The target was a transcriptional regulator domain of the XRE family from Pedobacter, a helix-turn-helix fold of the kind that typically binds DNA.

Target sequence: MIEMQIISKKIQYLRQQKRWNQSILAEKLKLSVPAVSKIETGMTDINMSRLMQIAEIFEVTLMELLSTDEQYMPSAAYQEAGAIRAKLMLREDEITQLQKKLIDLYEVCRKGLL

The site combined positive charge (R15, R19, K38), polar groups (Q12, Q16, N21, Q22, S23, S32, S37, T41) and greasier surface (W20, V33, P34, M43). The binder was a 79-residue helical miniprotein.

Starting binder: MSEDELFERNDELSTEIVYAAENGESPEVLAELLAEYRRVARELGESTDSVEAMSEEVIEALEESGGDPEEFRELLAAN

Predicted complex (target, then binder):
Amino acid sequence: MIEMQIISKKIQYLRQQKRWNQSILAEKLKLSVPAVSKIETGMTDINMSRLMQIAEIFEVTLMELLSTDEQYMPSAAYQEAGAIRAKLMLREDEITQLQKKLIDLYEVCRKGLL
Amino acid sequence: MSEDELFERNDELSTEIVYAAENGESPEVLAELLAEYRRVARELGESTDSVEAMSEEVIEALEESGGDPEEFRELLAAN
């Protein structure tokens, strides 16, 4: 159902907030990593017993986990800001590499003048 | 790659592999995804258990769809 997809994304969000990879959640649930991935993508139905386990692990009530309130979904702007930060980090590394090349070229030019 | 970028990439690859396997993608596509997943998991310091579990999922999906799991194994080993 559509609500299950929202719950699946909320489970992924809660895991990411803990900075757990899927292996950690899999160990806590006694599942395989592929099984956790299917839960988080909505490819498999989640029974009530499993939802109760997940709620306990993330220390939320079952009602909080089952809520379809949009507050639990990351905004597009927040996700876009993360992508921009990643691009900035790559650009800073490129600038550093170019600065090293300029220093090397300057030294070659100095030796040629001498 | 930063730890945050590796973490995000690991999640993306996990999702892509499961979807690709369920949609009957070729052993070549699946092996490429699995090889990258293995590389990212190693950089994150994960045990090989997650890579083995994901590989078994892919092999099972290939067997169910009539694909070639031996081709997948060979391609993954070449990476």
């Amino acid at each position: 159902m559509i609500e299950m997809q929202i719950i699946s994304k909320k489970i992924q969000y809660l895991r990411q907030q803990k900075r757990w990879n899927q292996s950690i959640l899999a160990e806590k649930l006694k599942l395989s990593v592929p099984a956790v991935s299917k839960i988080e993508t909505g490819m498999t139905d989640i029974n009530m017993s499993r939802l109760m386990q997940i709620a306990e692990i993330f220390e939320v009530t079952l009602m909080e986990l089952l809520s379809t309130d949009e507050q639990y979904m990351p905004s597009a702007a927040y996700q876009e800001a993360g992508a921009i930060r990643a691009k900035l980090m790559l650009r800073e590394d490129e600038i550093t590499q170019l600065q090293k090349k300029l220093i090397d070229l300057y030294e070659v030019c100095r030796k040629g003048l001498l | 790659m930063s730890e945050d970028e590796l973490f995000e990439r690991n999640d993306e690859l996990s999702t892509e592999i499961v979807y690709a396997a369920e949609n009957g993608e070729s052993p070549e596509v699946l092996a490429e995804l699995l090889a990258e997943y293995r590389r990212v998991a190693r950089e994150l310091g994960e045990s090989t258990d997650s890579v083995e579990a994901m590989s078994e999922e892919v092999i099972e999906a290939l067997e169910e769809s009539g694909g070639d799991p031996e081709e997948f194994r060979e391609l993954l080993a070449a990476n």

Every structure and binding outcome described here was computed; none was measured at the bench.

In the starting model, helix 1 of the binder lay along much of the site. D4 and D11 formed salt bridges with the target's R19 and R15, F7 sat against Q16, R19, W20 and N21, and S14 hydrogen-bonded to Q22 and S37. Further along, V18, Y19 and E22 reached the K38 and M43 region. The loop residue E46 held N21, while S50, A53, M54 and E57 on helix 3 covered V33, P34 and K38.

The first step was a single change in the middle of helix 1, T15->A. Computed binding went up by a large margin, and the new design became the template. T15 had rested on the target's T41; A15 only grazed S37 and T41. Nearby, V18 gained contact with P34 and S37, while Y19 lost its packing on T41 and M43. The smaller side chain may have let V18 sit closer.

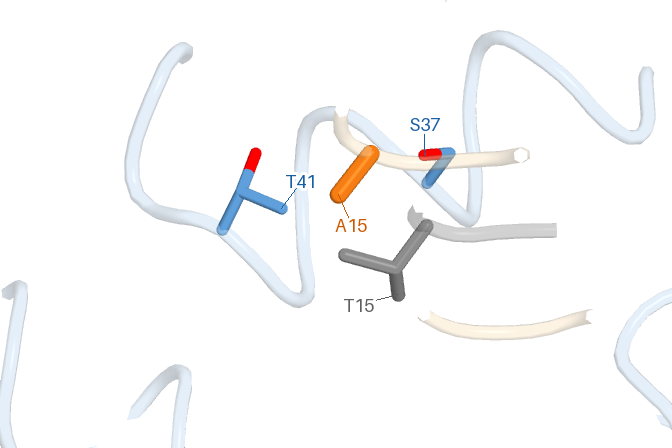
T15->A beside the target's S37 and T41, with the old side chain in gray, the new one in orange and the target's residues in blue. These views use one predicted model apiece and draw its polar contacts as dashes; only those that persist from model to model count as bonds in the text.

Next came four changes together: F7->H and D11->V on helix 1, E46->K in the loop and E57->L on helix 3. The design ranked far lower, and the template stayed. F7 had covered Q16, R19, W20 and N21, D11 had paired with R15, E46 had held N21 and E57 had paired with K38. The model gave no reliable placement for the replacements. Losing acids that faced basic residues probably hurt, though the four effects cannot be separated.

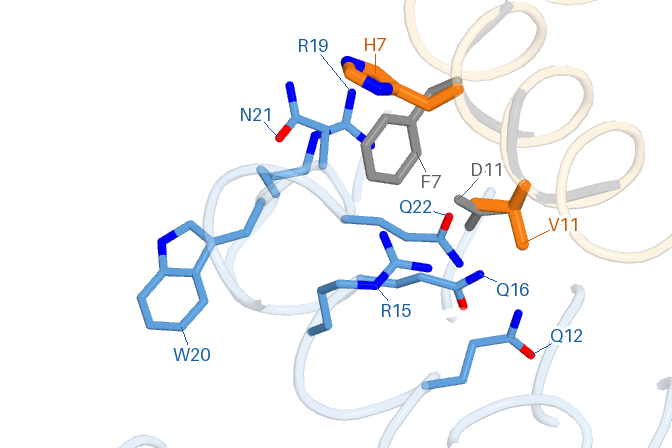
F7->H and D11->V laid onto the earlier design's pose, near the target's R15, Q16, R19, W20 and N21.

The following step changed one residue on helix 3, M54->F. The modelled interaction became much weaker, so the template was kept. M54 had touched P34, and F54 touched both P34 and V33. Elsewhere E46 gained a hydrogen bond to S23, but S14 lost its backbone hydrogen bond to S37, V18 lost S37 and E22 lost M43. Those losses may have contributed, but the contacts do not account for so large a drop.

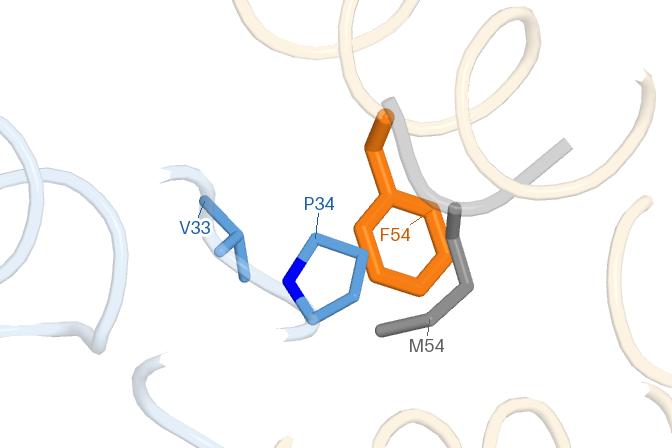
M54->F beside the target's V33 and P34.

A loop change, S47->N, was then tried alone. Computed binding was essentially unchanged, and the template stayed. Neither side chain had a steady contact with the target, which fits the flat result.

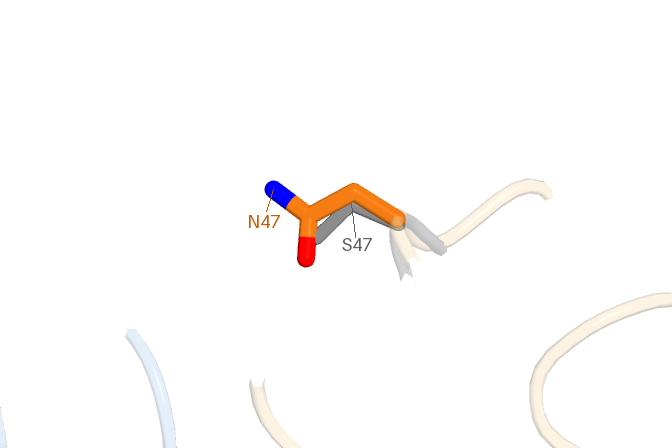
S47->N in the binder's loop, with no target residue close enough to be drawn.

Three changes followed: F7->W on helix 1, with A53->G and M54->T on helix 3. Computed binding went down sharply, and the template was not replaced. F7 had filled the patch around Q16, R19, W20 and N21, while A53 and M54 had both rested on P34. No dependable pose emerged for the new residues. The larger W7 may have fitted poorly, but the helix 3 changes could equally be responsible.

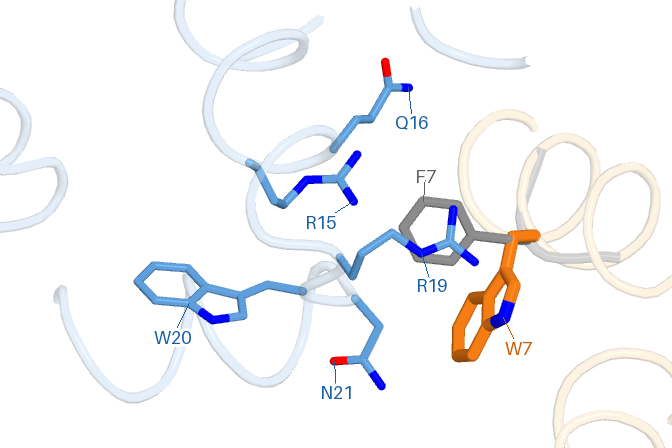
F7->W laid onto the earlier design's pose, near the target's R15, Q16, R19, W20 and N21.

The next step joined E8->Y on helix 1 to A53->E and M54->F on helix 3. This design ranked higher, and it became the template. E8 had no steady contact before, whereas Y8 lay against Q16. A53 had touched only P34; E53 covered S32 and P34, and its side chain hydrogen-bonded to the backbone of V33. F54 again reached V33 as well as P34. The added polar and nonpolar contacts probably helped as a group. F54 had done badly alone, so its value seemed to depend on its surroundings.

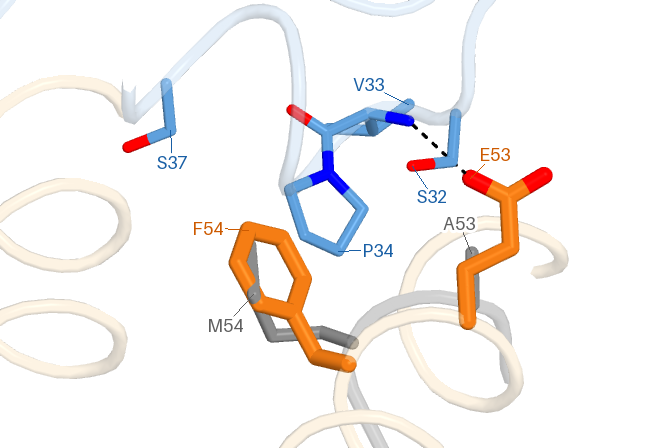
A53->E and M54->F beside the target's S32, V33, P34 and S37.

Four changes were then combined: Y19->W on helix 1, E46->T in the loop, and E53->T and F54->I on helix 3. The modelled interaction got weaker, leaving the template in place. W19 kept M43 but lost T41, including the hydrogen bond to its backbone. T46 only skimmed N21, and T53 kept S32 but lost P34 and the bond to V33. I54 still covered V33 and P34. E22 gained a salt bridge with K38 and A15 a backbone hydrogen bond to S37, yet S14 lost its hydrogen bonds to S37 and V18 its contact there. The shorter T46 and T53, both without charge, may have been poor substitutes for the glutamates.

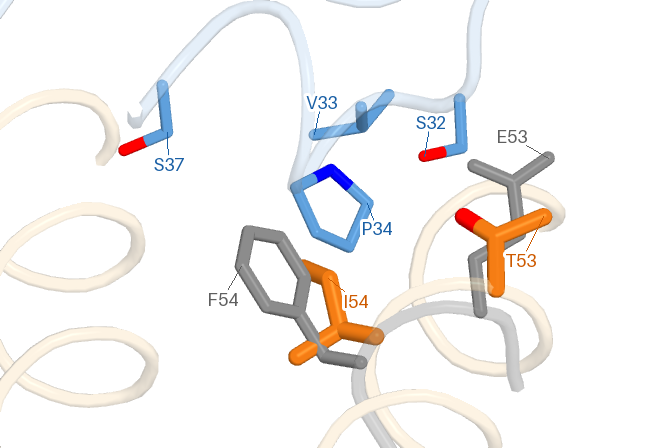
E53->T and F54->I beside the target's S32, V33, P34 and S37.

Helix 1 took all three changes of the next step: F7->Y, A15->Q and V18->R. It ranked far lower, and the template held. F7 had packed on Q16, R19 and W20, A15 had lightly met S37 and T41, and V18 had covered P34, S37, K38 and M43. The new side chains had no trustworthy placement. R18 would have brought positive charge towards K38, a plausible part of the problem.

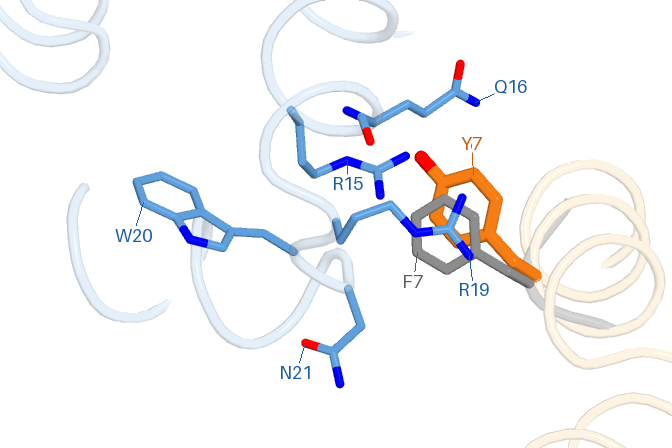
F7->Y laid onto the earlier design's pose, near the target's R15, Q16, R19, W20 and N21.

A lone change on helix 4, E74->R, came next. Computed binding held level, and the template was retained. Position 74 made no steady contact with either residue, so even a reversal of charge there had little to act on.

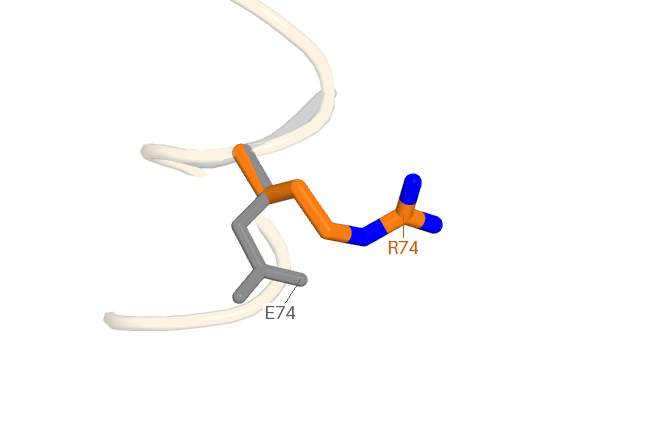
E74->R on helix 4, with the old binder laid onto the new pose and no target residue close enough to be drawn.

Another three-part step paired F7->Q and E22->N on helix 1 with S50->A on helix 3. The predicted binding fell a long way, and the template remained. F7 had lain on Q16, R19 and W20, E22 on M43 and S50 on V33; none of the replacements was confidently placed. Swapping the aromatic F7 for a polar residue likely cost packing near W20, although the other two changes cloud that reading.

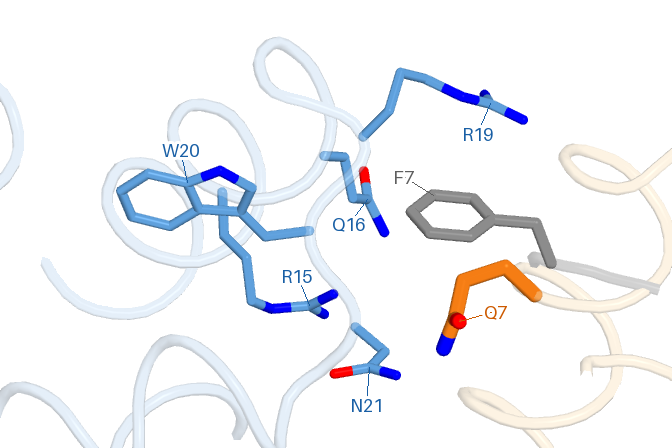
F7->Q laid onto the earlier design's pose, near the target's R15, Q16, R19, W20 and N21.

The following step changed F7->L and Y8->F on helix 1, E46->R in the loop and E53->S on helix 3. Computed binding dropped heavily, and the template stood. L7 kept only a faint touch on R19. F8 left Q16 and lay against the target's Y78. R46 still packed on N21 but now hydrogen-bonded to the backbone of R19, and S53 kept P34 while losing S32 and V33. The loss of F7's aromatic packing may have mattered, and R46 also put positive charge near R19.

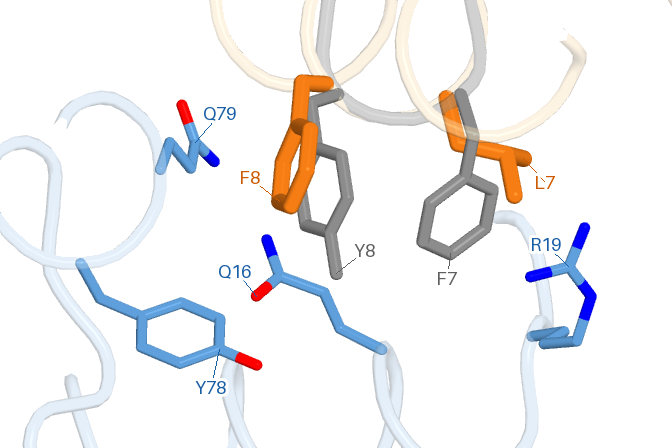
F7->L and Y8->F beside the target's Q16, R19, Y78 and Q79, with the old binder laid onto the new pose.

Then came D4->G and F7->I on helix 1 with E53->L on helix 3. The design ranked far lower, so the template carried on. D4 had formed a salt bridge with R19, which G4 only brushed. I7 covered R19, W20 and N21 but lost Q16. L53 kept S32 and P34 without the hydrogen bond to V33. E46 gained a bond to S23 and F54 gained S37, while V18 lost S37. The missing charge at D4 is a reasonable suspect, not an isolated cause.

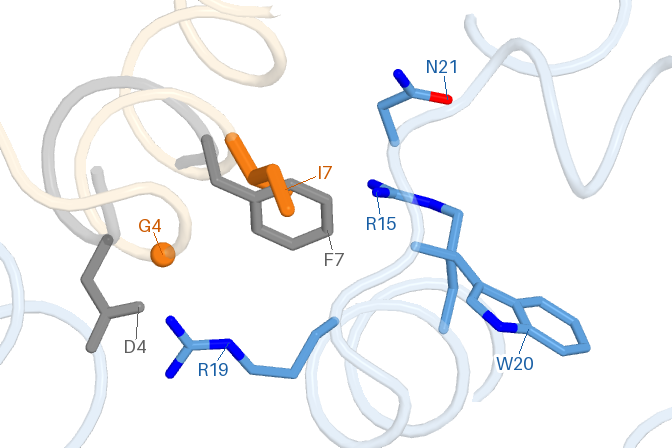
D4->G and F7->I beside the target's R15, R19, W20 and N21, with the old binder laid onto the new pose.

Four more changes were grouped: E3->D, F7->H and V18->T on helix 1, and F54->W on helix 3. Computed binding went down, and the template stayed. Position 3 had no steady contact before or after. H7 lost all of F7's contacts, while T18 hydrogen-bonded to S37 and kept K38 and M43 but not P34. W54 covered V33, P34 and S37. Y8 also lost Q16, and E46 its packing on N21. The gains on helix 3 apparently did not make up for an emptied position 7.

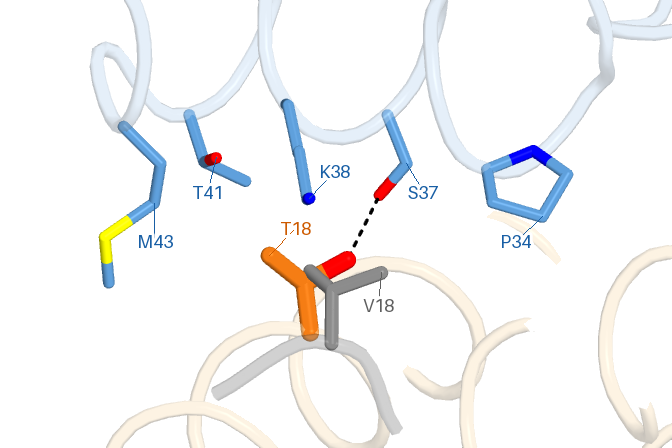
V18->T beside the target's P34, S37, K38, T41 and M43.

E57->F, on helix 3, was tested by itself. The design ranked about level with the template, which was kept. E57 had rested on P34 and paired with K38; F57 packed on both residues without the salt bridge. E22 picked up a bridge to K38, while V18 lost S37. The new packing and E22's charge may have offset the loss.

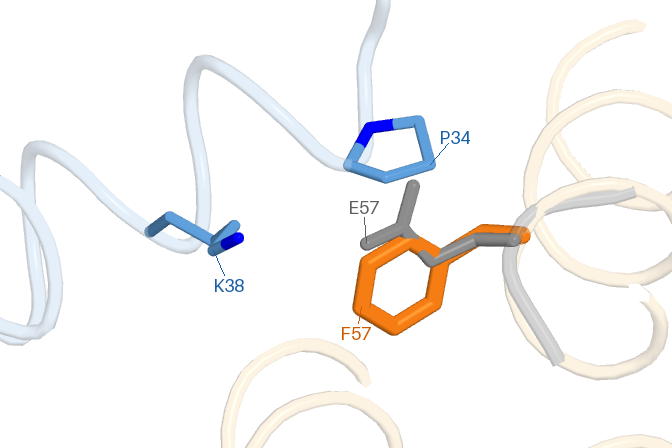
E57->F beside the target's P34 and K38, with the old binder laid onto the new pose.

Next, Y8->G on helix 1, E46->I in the loop and E53->R on helix 3 were changed together. The modelled interaction was far weaker, and the template was unchanged. Y8 had touched Q16, E46 had held N21, and E53 had met S32, P34 and the backbone of V33. No replacement had a reliable position. Losing two polar, acidic contacts at once may have been costly.

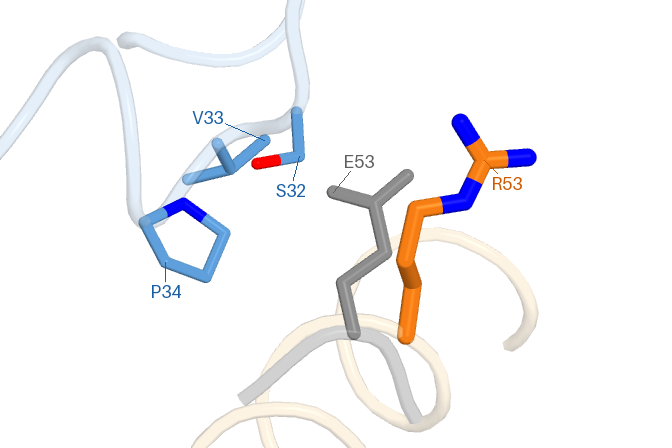
E53->R laid onto the earlier design's pose, near the target's S32, V33 and P34.

The last step combined N10->Q, Y19->I and E22->A on helix 1 with E63->R on helix 3. Computed binding went up, and this design replaced the template. Q10 just reached N21, where N10 had no steady contact. I19 gave up T41 and only lightly met M43, as did A22. R63, like E63, stayed clear of the target, and F54 gained S37. Smaller side chains near M43 may have been easier to accommodate, but the contacts offer no firm explanation.

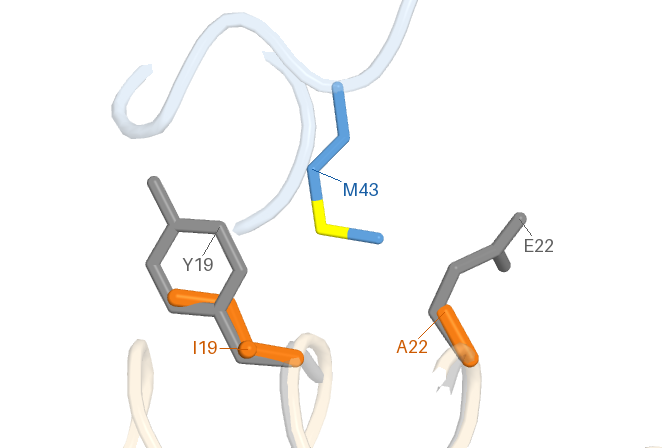
Y19->I and E22->A beside the target's M43, with the old binder laid onto the new pose.

That design was the overall best, predicted to bind far better than the start.

Final binder: MSEDELFYRQDELSAEIVIAAANGESPEVLAELLAEYRRVARELGESTDSVEEFSEEVIEALRESGGDPEEFRELLAAN

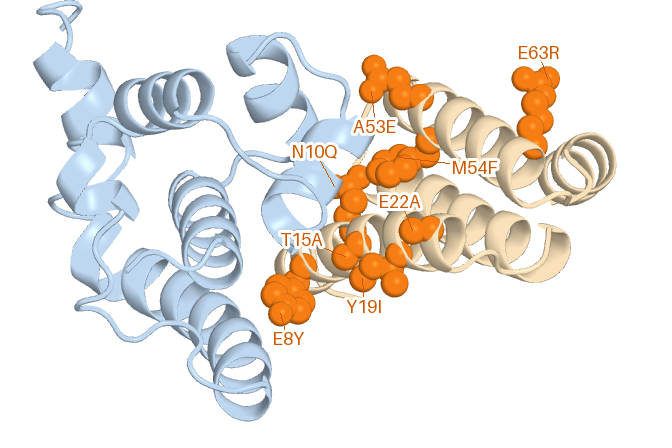
The whole final complex, with the target in pale blue, the binder in pale orange and the side chains that differ from the start as orange spheres.

The predictions favored a binder with acids facing the target's basic residues and a compact helix 1. D4 and D11 paired with R19 and R15, and designs that lost either one fell, though always alongside other changes. F7 packed on Q16, R19 and W20; H, W, Y, Q, L and I all appeared there in weaker designs, so phenylalanine is the safest choice, even though no swap was tested alone. Position 15 wanted to be small: alanine was the clearest single gain, and glutamine appeared only in a failed group. V18 suited the surface between P34 and M43, and arginine there is best avoided near K38.

On the other side, E46 held N21, and E53 spanned S32, V33 and P34. Every replacement tried for these two glutamates, once E53 was in place, came in a weaker combination. F54 worked beside E53 and Y8 but not alone in the earlier design, so it should be judged in context. Position 57 tolerated either a charge for K38 or an aromatic ring. Near M43, Y19 and E22 proved replaceable by I and A, at least together. Changes at 47 and 74, away from the target, are unlikely to repay much effort.